Q: The target is a TusA family sulfurtransferase from Acidianus: MEELNLVSLECPEPFLKVSAKIMEIKGGEQLKVLYKDPKCDEMLLQLMDLANCQVLQHEEKDGVFTLIIEKKGEKKKVDLSDFTGC

The starting nanobody, numbered sequentially along its chain, is: QLQLVESGGGLVQPGGSLRLSCEASGFTFSELPLAWYRQAPGKQRELVAFINPFGMTFYADSVKGRFTISRDNAKNTVYLQMNSLRPEDTAIYYCAKIPADEFSESGNYWGKGTPVTVSS

Predicted complex (target, then binder):
Amino acid sequence: MEELNLVSLECPEPFLKVSAKIMEIKGGEQLKVLYKDPKCDEMLLQLMDLANCQVLQHEEKDGVFTLIIEKKGEKKKVDLSDFTGC
Amino acid sequence: QLQLVESGGGLVQPGGSLRLSCEASGFTFSELPLAWYRQAPGKQRELVAFINPFGMTFYADSVKGRFTISRDNAKNTVYLQMNSLRPEDTAIYYCAKIPADEFSESGNYWGKGTPVTVSS
Repeated sequence: MEELNLVSLECPEPFLKVSAKIMEIKGGEQLKVLYKDPKCDEMLLQLMDLANCQVLQHEEKDGVFTLIIEKKGEKKKVDLSDFTGC
Repeated sequence: QLQLVESGGGLVQPGGSLRLSCEASGFTFSELPLAWYRQAPGKQRELVAFINPFGMTFYADSVKGRFTISRDNAKNTVYLQMNSLRPEDTAIYYCAKIPADEFSESGNYWGKGTPVTVSS
């Protein structure tokens, strides 16, 4: 499991880095992210939802957030909610 | 192989508008997280706006409500629409790709920059 220690970075930098990293991990792979700042926590959770990642662990201790995710495999087109103007 | 070419900079009066373009080539553009940075004389380079492949955006507080980042995947281009420009927006504006495996700005792919001057 790869770990990104981003606690030294200020928001939005953790969000930028994880956005780029998520594009490169494969389905079934896991990622652990350490960061601070509640604004980045909100952005990262939204990113995980949009990127189809399962949150396996999400906790805060002493101002440091730990987020462990698993990228789901590429989904078939059964999830077309972005196009549900119909 | 990734090439980033900025355009659209120039001289504009306070309150005016400019649209910057950054054309990317040699890559799958739709998968790129892209940002605009700027650097004023004597200052450090700062993030202005960011857009990821999922359409999530971020704006620096100094430009929020005035600047809009967007992307056109058919044209391999990211835009920065700058409205209500102020003298403090004067800078060289850079387009950048955010690399996944480097965690410093020195690891970004940078364009050459396009100068923007806001002056009465």

A: All structures and binding effects here are computed, and would need experiments to confirm them.

Q: What does Phe50→Lys do in the binder's CDR2?

A: Phe50 rests against target Phe15, Leu16 and Ser19. The mutation is predicted to weaken binding greatly. No reliable pose emerges, probably because a charged side chain suits this largely hydrophobic helix face poorly.

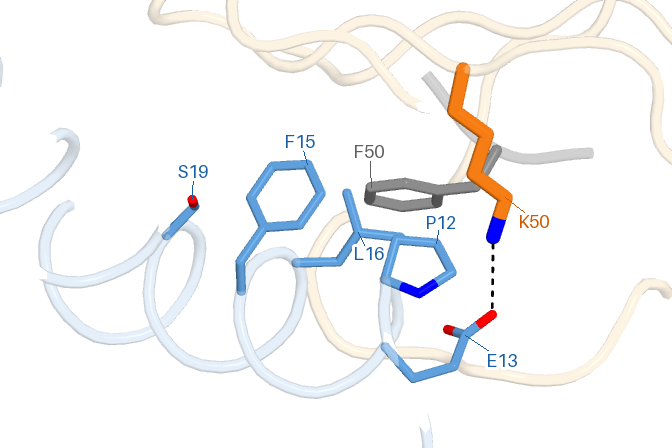
Phe50→Lys, with the old side chain gray, the new one orange, and target Pro12, Glu13, Phe15, Leu16 and Ser19 blue. Each close-up shows one of several predicted models, with close polar atoms joined by dashes; the text counts only contacts that most of the models share.

Q: What about Phe50→Leu + Ile98→Leu + Pro99→Leu + Ala100→Ser?

A: Alongside Phe50's contacts, CDR3's Ile98 meets target Leu16 and Ala20, Pro99 grazes Lys17 and Ala20, and Ala100 touches Ala20, Lys21 and Glu24. Predicted affinity decreases sharply. The binder shifts: Leu50 meets target Pro12, Phe15 and Leu16, Leu98 keeps only Leu16, and positions 99 and 100 disengage. Reduced CDR3 contact may contribute.

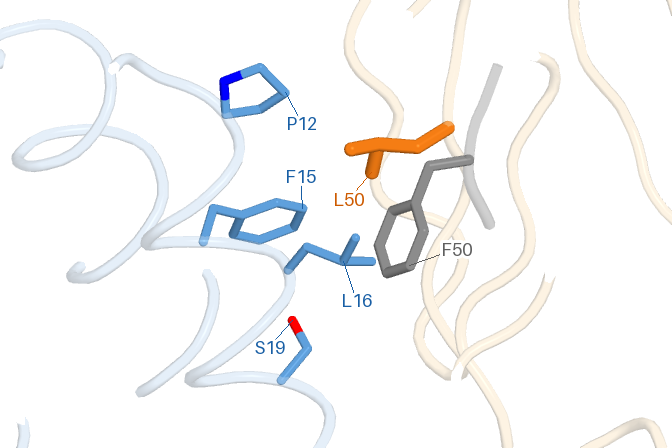
Phe50→Leu beside target Pro12, Phe15, Leu16 and Ser19.

Q: And Met56→Thr + Phe103→Ser + Ser104→Pro?

A: CDR2's Met56 lies against target Phe15, Gln46, Leu47 and Leu50. In CDR3, Phe103 contacts target Leu4, Leu6 and Lys17, which Ser104 brushes. The combination is predicted to be tolerated, leaving the running best unchanged. Thr56 makes little contact in the shifted pose, but hydrogen bonds from Ser103 to target Lys17 and framework Tyr37 to target Glu13 may compensate.

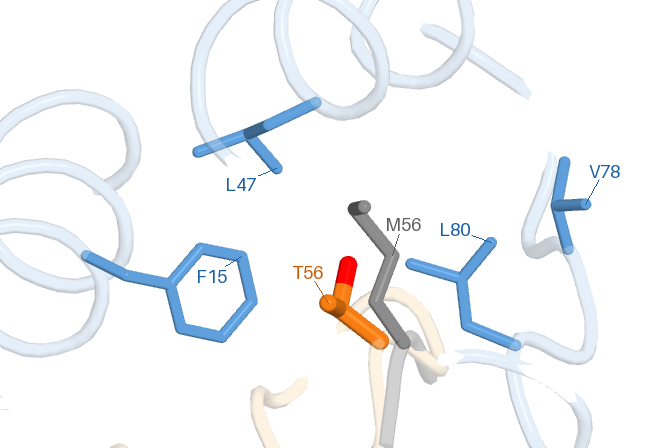
Met56→Thr overlaid in the new pose, near target Phe15, Leu47, Val78 and Leu80.

Q: How does Phe50→Ile + Met56→Val + Ile98→Arg + Ala100→His fare?

A: The original residues cover target helix positions including Phe15, Leu16, Ala20 and Leu47. This mutant is predicted to impair binding severely. Arg98 forms a salt bridge with target Glu13, but the pose moves, Ile50 misses target Phe15, and His100 has no stable partner. The charge pair apparently cannot replace the lost packing.

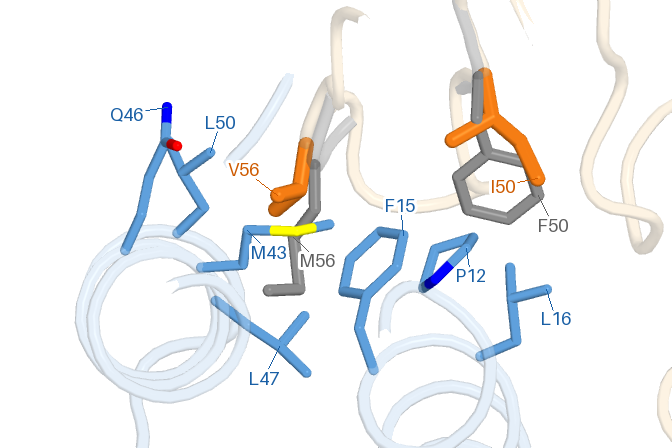
Met56→Val and Phe50→Ile overlaid in the new pose, near target Pro12, Phe15, Leu16 and Leu47.

Q: What happens with Pro53→Ser + Phe54→Val + Ser104→Tyr?

A: In CDR2, Pro53 touches target Met23, and Phe54 spans Ile22, Met23, Leu47, Leu50 and Ala51. Ser104 skims target Lys17. Predicted affinity increases, making this the running best. In a shifted pose, Ser53 retains target Met23, Val54 retains Leu50 and Ala51, and Tyr104 reaches Leu9 and Glu13. The smaller valine may let the binder settle differently, though no mutation can be credited alone.

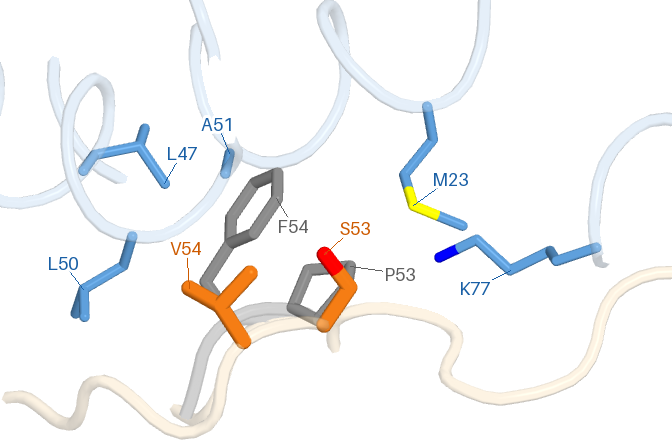
Phe54→Val and Pro53→Ser overlaid in the new pose, near target Met23, Leu47, Leu50 and Ala51.

Q: On that background, what about Met56→Gln + Ile98→Arg + Tyr104→Arg?

A: Met56's target patch now includes Met43, Ile98 touches target Leu16 and Lys17, and Tyr104 meets Leu9 and Glu13. The set is predicted to be highly damaging. No dependable pose results, perhaps because polar and charged groups replace so much hydrophobic surface.

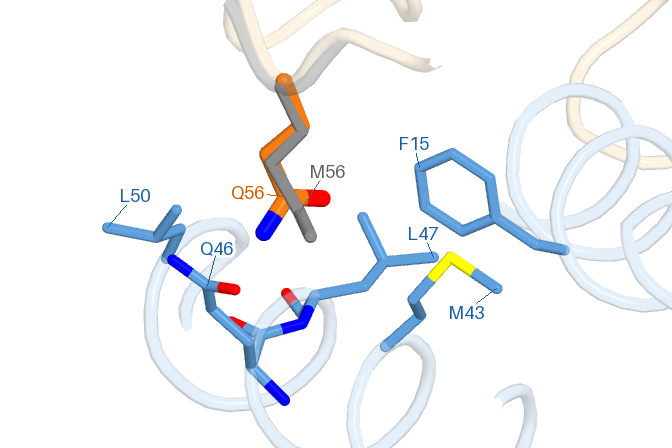
Met56→Gln overlaid on the earlier pose, among target Phe15, Met43, Gln46, Leu47 and Leu50.

Q: And Phe50→Tyr alone?

A: Phe50 still contacts target Phe15, Leu16 and Ser19. Predicted affinity decreases steeply. Tyr50 keeps the first two, while binder Pro33 loses target Met23 and Asn52 loses its packing against Ser19. Tyrosine adds only a hydroxyl, suggesting that this site has little room for an extra polar group.

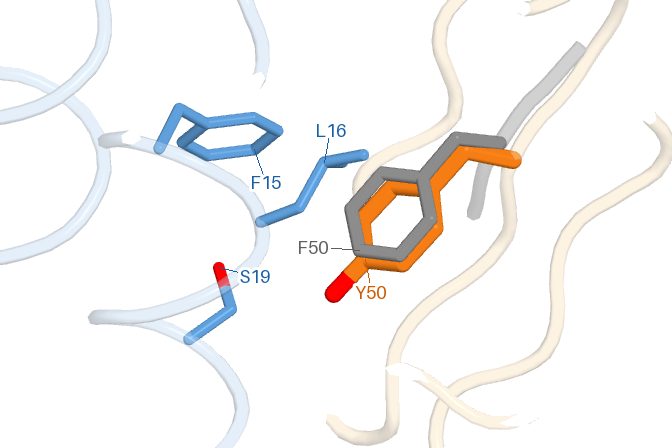
Phe50→Tyr against target Phe15, Leu16 and Ser19.

Q: What comes of Pro33→Ser + Ile98→Trp + Asp101→Met?

A: CDR1's Pro33 touches target Met23, Ile98 meets Leu16 and Lys17, and Asp101 forms a salt bridge with that lysine. The mutations are predicted to weaken binding drastically, with no convincing pose. Crowding by tryptophan and loss of the charge pair are both plausible causes.

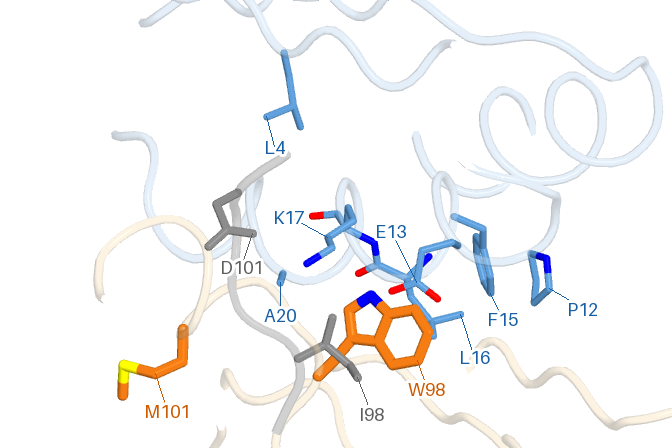
Ile98→Trp and Asp101→Met overlaid on the earlier pose, near target Leu4, Leu16, Lys17 and Ala20.

Q: How about Phe29→Leu + Glu31→Tyr + Glu105→Ile?

A: In CDR1, Phe29 grazes target Met23 and Glu31 pairs with target Lys77; CDR3's Glu105 has no lasting contact. Predicted affinity is about the same, so the running best stays. Tyr31 brushes target Met23, while Leu29 and Ile105 make no steady contact. These positions seem peripheral.

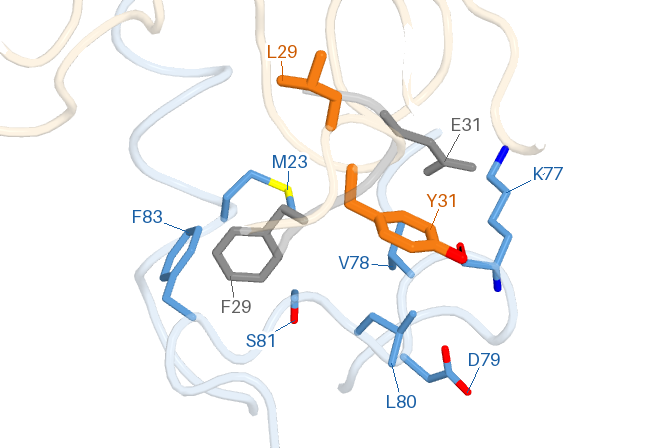
Glu31→Tyr and Phe29→Leu near target Met23, Lys77 and Phe83.

Q: What does Phe29→Ile + Ser30→Glu + Phe50→Tyr + Phe103→Trp do?

A: Phe29 and Ser30 lightly touch target Met23, Phe50 occupies its helix patch, and Phe103's backbone hydrogen-bonds to target Lys17. This mutant is predicted to impair binding greatly and cannot be placed reliably. Tyr50, already damaging alone, may be enough to explain it.

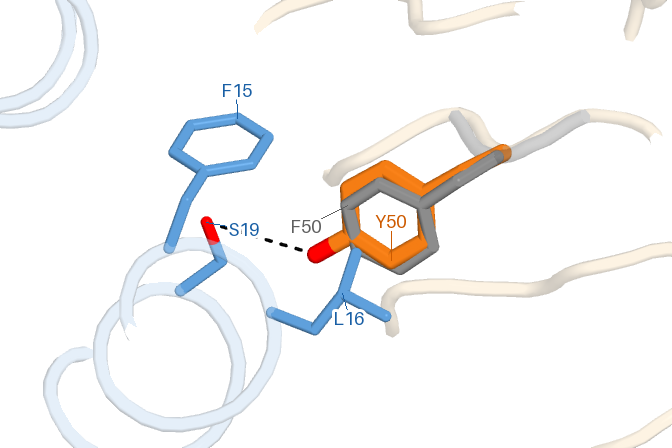
Phe50→Tyr with target Phe15, Leu16 and Ser19.

Q: And Pro33→Asn by itself?

A: Pro33 leans on target Met23. The mutation is predicted to weaken binding. Asn33 hydrogen-bonds to the backbone of target Ser19, but binder Glu102 loses its bond to the backbone of target Asn5, possibly outweighing the gain.

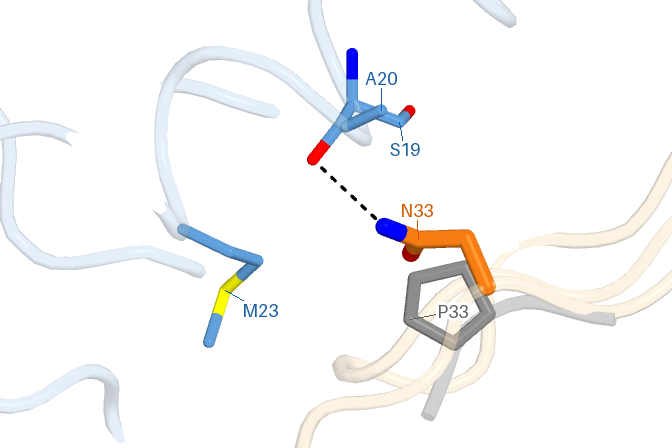
Pro33→Asn overlaid in the new pose, beside target Ser19, Ala20 and Met23.

Q: What about Met56→Leu + Pro99→Gln + Glu102→Ser?

A: Met56 sits between target Phe15 and Leu47, Pro99's backbone bonds to target Lys17, and Glu102 lies along target Leu4, Asn5 and Leu6. Predicted affinity decreases markedly. Gln99 keeps the backbone bond, but Leu56 moves to target Leu80 and Ser102 bonds to target Glu2. Leaving both original patches probably hurts.

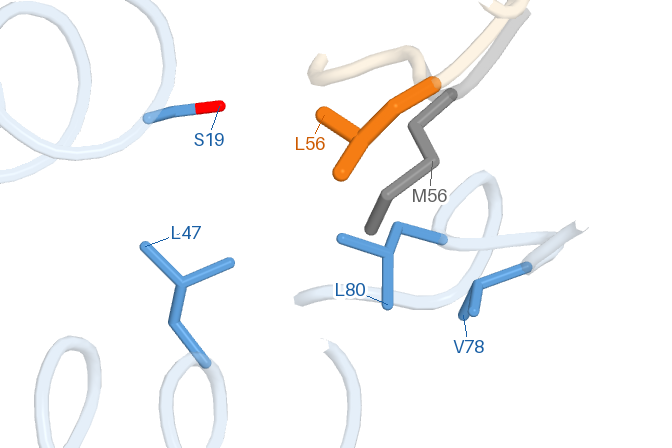
Met56→Leu overlaid in the new pose, near target Ser19, Leu47, Val78 and Leu80.

Q: How does Pro99→Ala compare?

A: Pro99 holds target Lys17 through a backbone hydrogen bond. Alanine is predicted to improve binding and joins the running best. That bond persists and Tyr104's backbone also engages the lysine, although Ala100 loses target Glu24. Removing proline's ring may let CDR3 fit more comfortably.

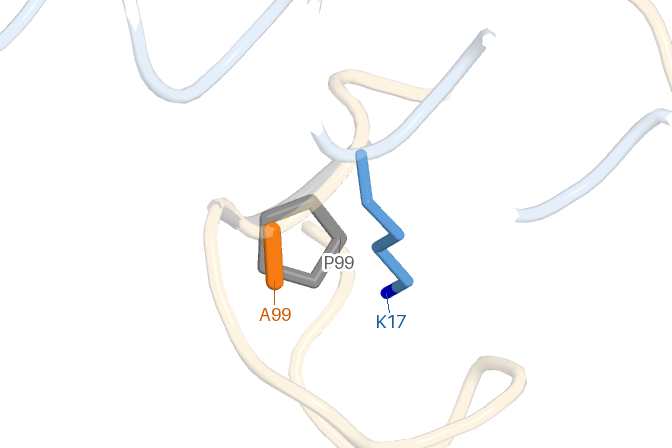
Pro99→Ala beside target Lys17.

Q: And Ser53→Pro?

A: Ser53 contacts target Met23. Restoring proline is predicted to impair binding. Pro53 also touches Met23, but binder Met56 loses target Met43 and Ile98 loses Lys17, so the cost may be indirect and depend on the surrounding loops.

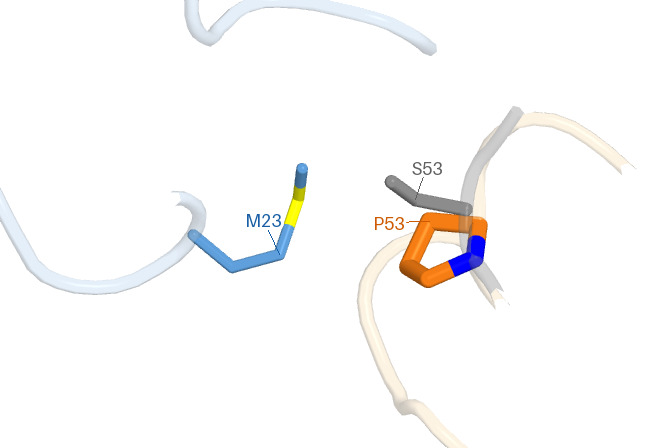
Ser53→Pro next to target Met23.

Q: What happens with Pro33→Asn + Ser53→Pro + Gly55→Leu + Tyr104→Ser?

A: Pro33 and Ser53 touch target Met23, Gly55 has no stable contact, and Tyr104 meets target Glu13 and Lys17. The combination is predicted to strengthen binding and becomes the running best. Asn33 hydrogen-bonds to target Ser19's side chain and backbone, while Ser104 bonds to Glu13 and keeps the backbone bond to Lys17. Pro53 stays on target Met23, and Leu55 finds no partner. Asn33 and Pro53 were each unfavorable singly, so context seems to matter, though the contacts do not identify the decisive change.

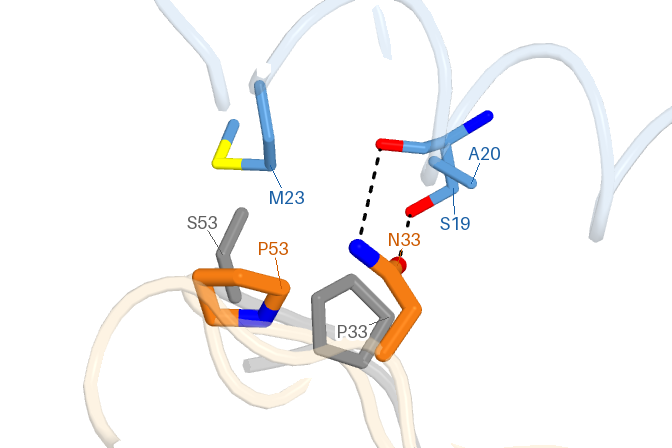
Pro33→Asn and Ser53→Pro along target Ser19, Ala20 and Met23.

Q: From there, what does Asn33→Gln + Met56→Glu + Ser104→Lys do?

A: Asn33 bonds to target Ser19, Ser104 bonds to Glu13 and Lys17, and Met56 covers Phe15, Gln46, Leu47 and Leu50. The set is predicted to be very damaging. Gln33 bonds to target Ala20's backbone instead, Glu56 touches Leu50 and Phe83, and Lys104 merely rests against Glu13. Charge near a hydrophobic patch and lost hydrogen bonds are likely costs.

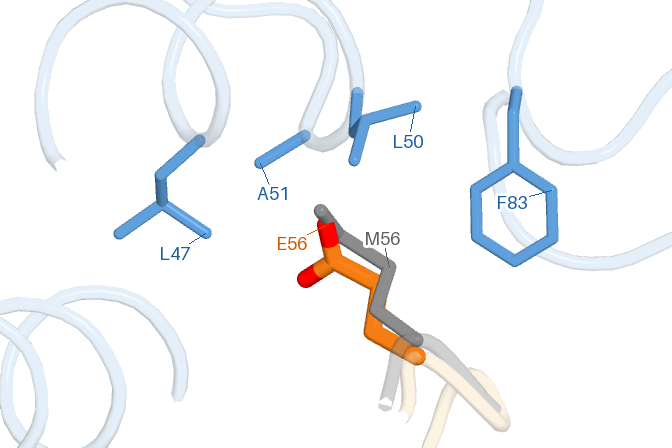
Met56→Glu overlaid in the new pose, near target Leu47, Leu50, Ala51 and Phe83.

Q: And Ala99→Trp?

A: Ala99's backbone bonds to target Lys17. Predicted affinity decreases. Trp99 reaches target Glu24 but gives up that bond, and binder Ile98 and Glu102 lose target Lys17 and Leu4, respectively. The large ring probably displaces CDR3.

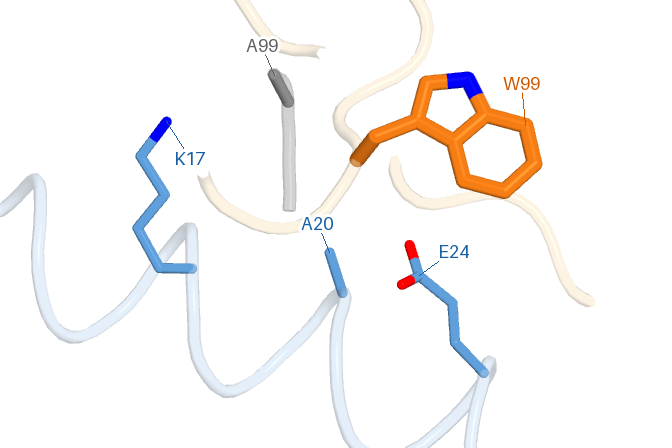
Ala99→Trp beside target Lys17, Ala20 and Glu24.

Q: Which design ranks highest overall?

A: The one carrying Pro33→Asn + Phe54→Val + Gly55→Leu + Pro99→Ala relative to the start, with a confidently modelled interface and far higher predicted affinity: QLQLVESGGGLVQPGGSLRLSCEASGFTFSELNLAWYRQAPGKQRELVAFINPVLMTFYADSVKGRFTISRDNAKNTVYLQMNSLRPEDTAIYYCAKIAADEFSESGNYWGKGTPVTVSS

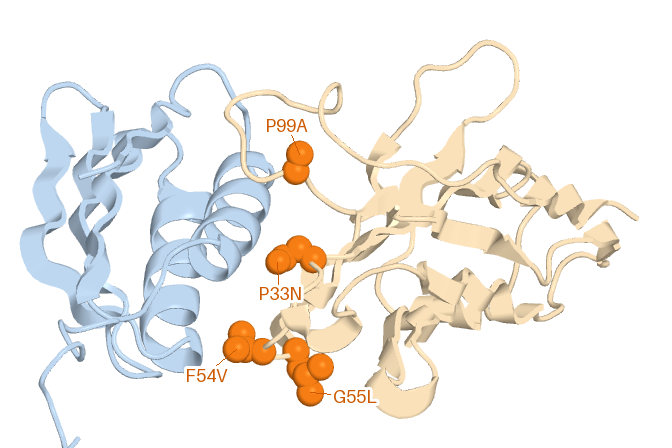
The whole final complex, with the target pale blue, the binder pale orange and side chains differing from the start as orange spheres.

Q: What does this target want from a binder?

A: The predictions favor a hydrophobic center: binder Phe50 on target Phe15 and Leu16, Ile98 on Leu16 and Lys17, Met56 between Phe15 and Leu47, and Val54 on Leu50 and Ala51. Around it, they favor a small residue at binder position 99, with CDR3 backbone groups and Asp101 holding target Lys17, and Glu102 bonding to target Asn5. In the right combination, short polar side chains at binder positions 33 and 104 suit target Ser19 and Glu13.

They disfavor replacing binder Phe50, even with tyrosine, and placing a bulky ring at 99. Charge at 56 or 98 also looks best avoided, though that evidence comes only from combined mutations.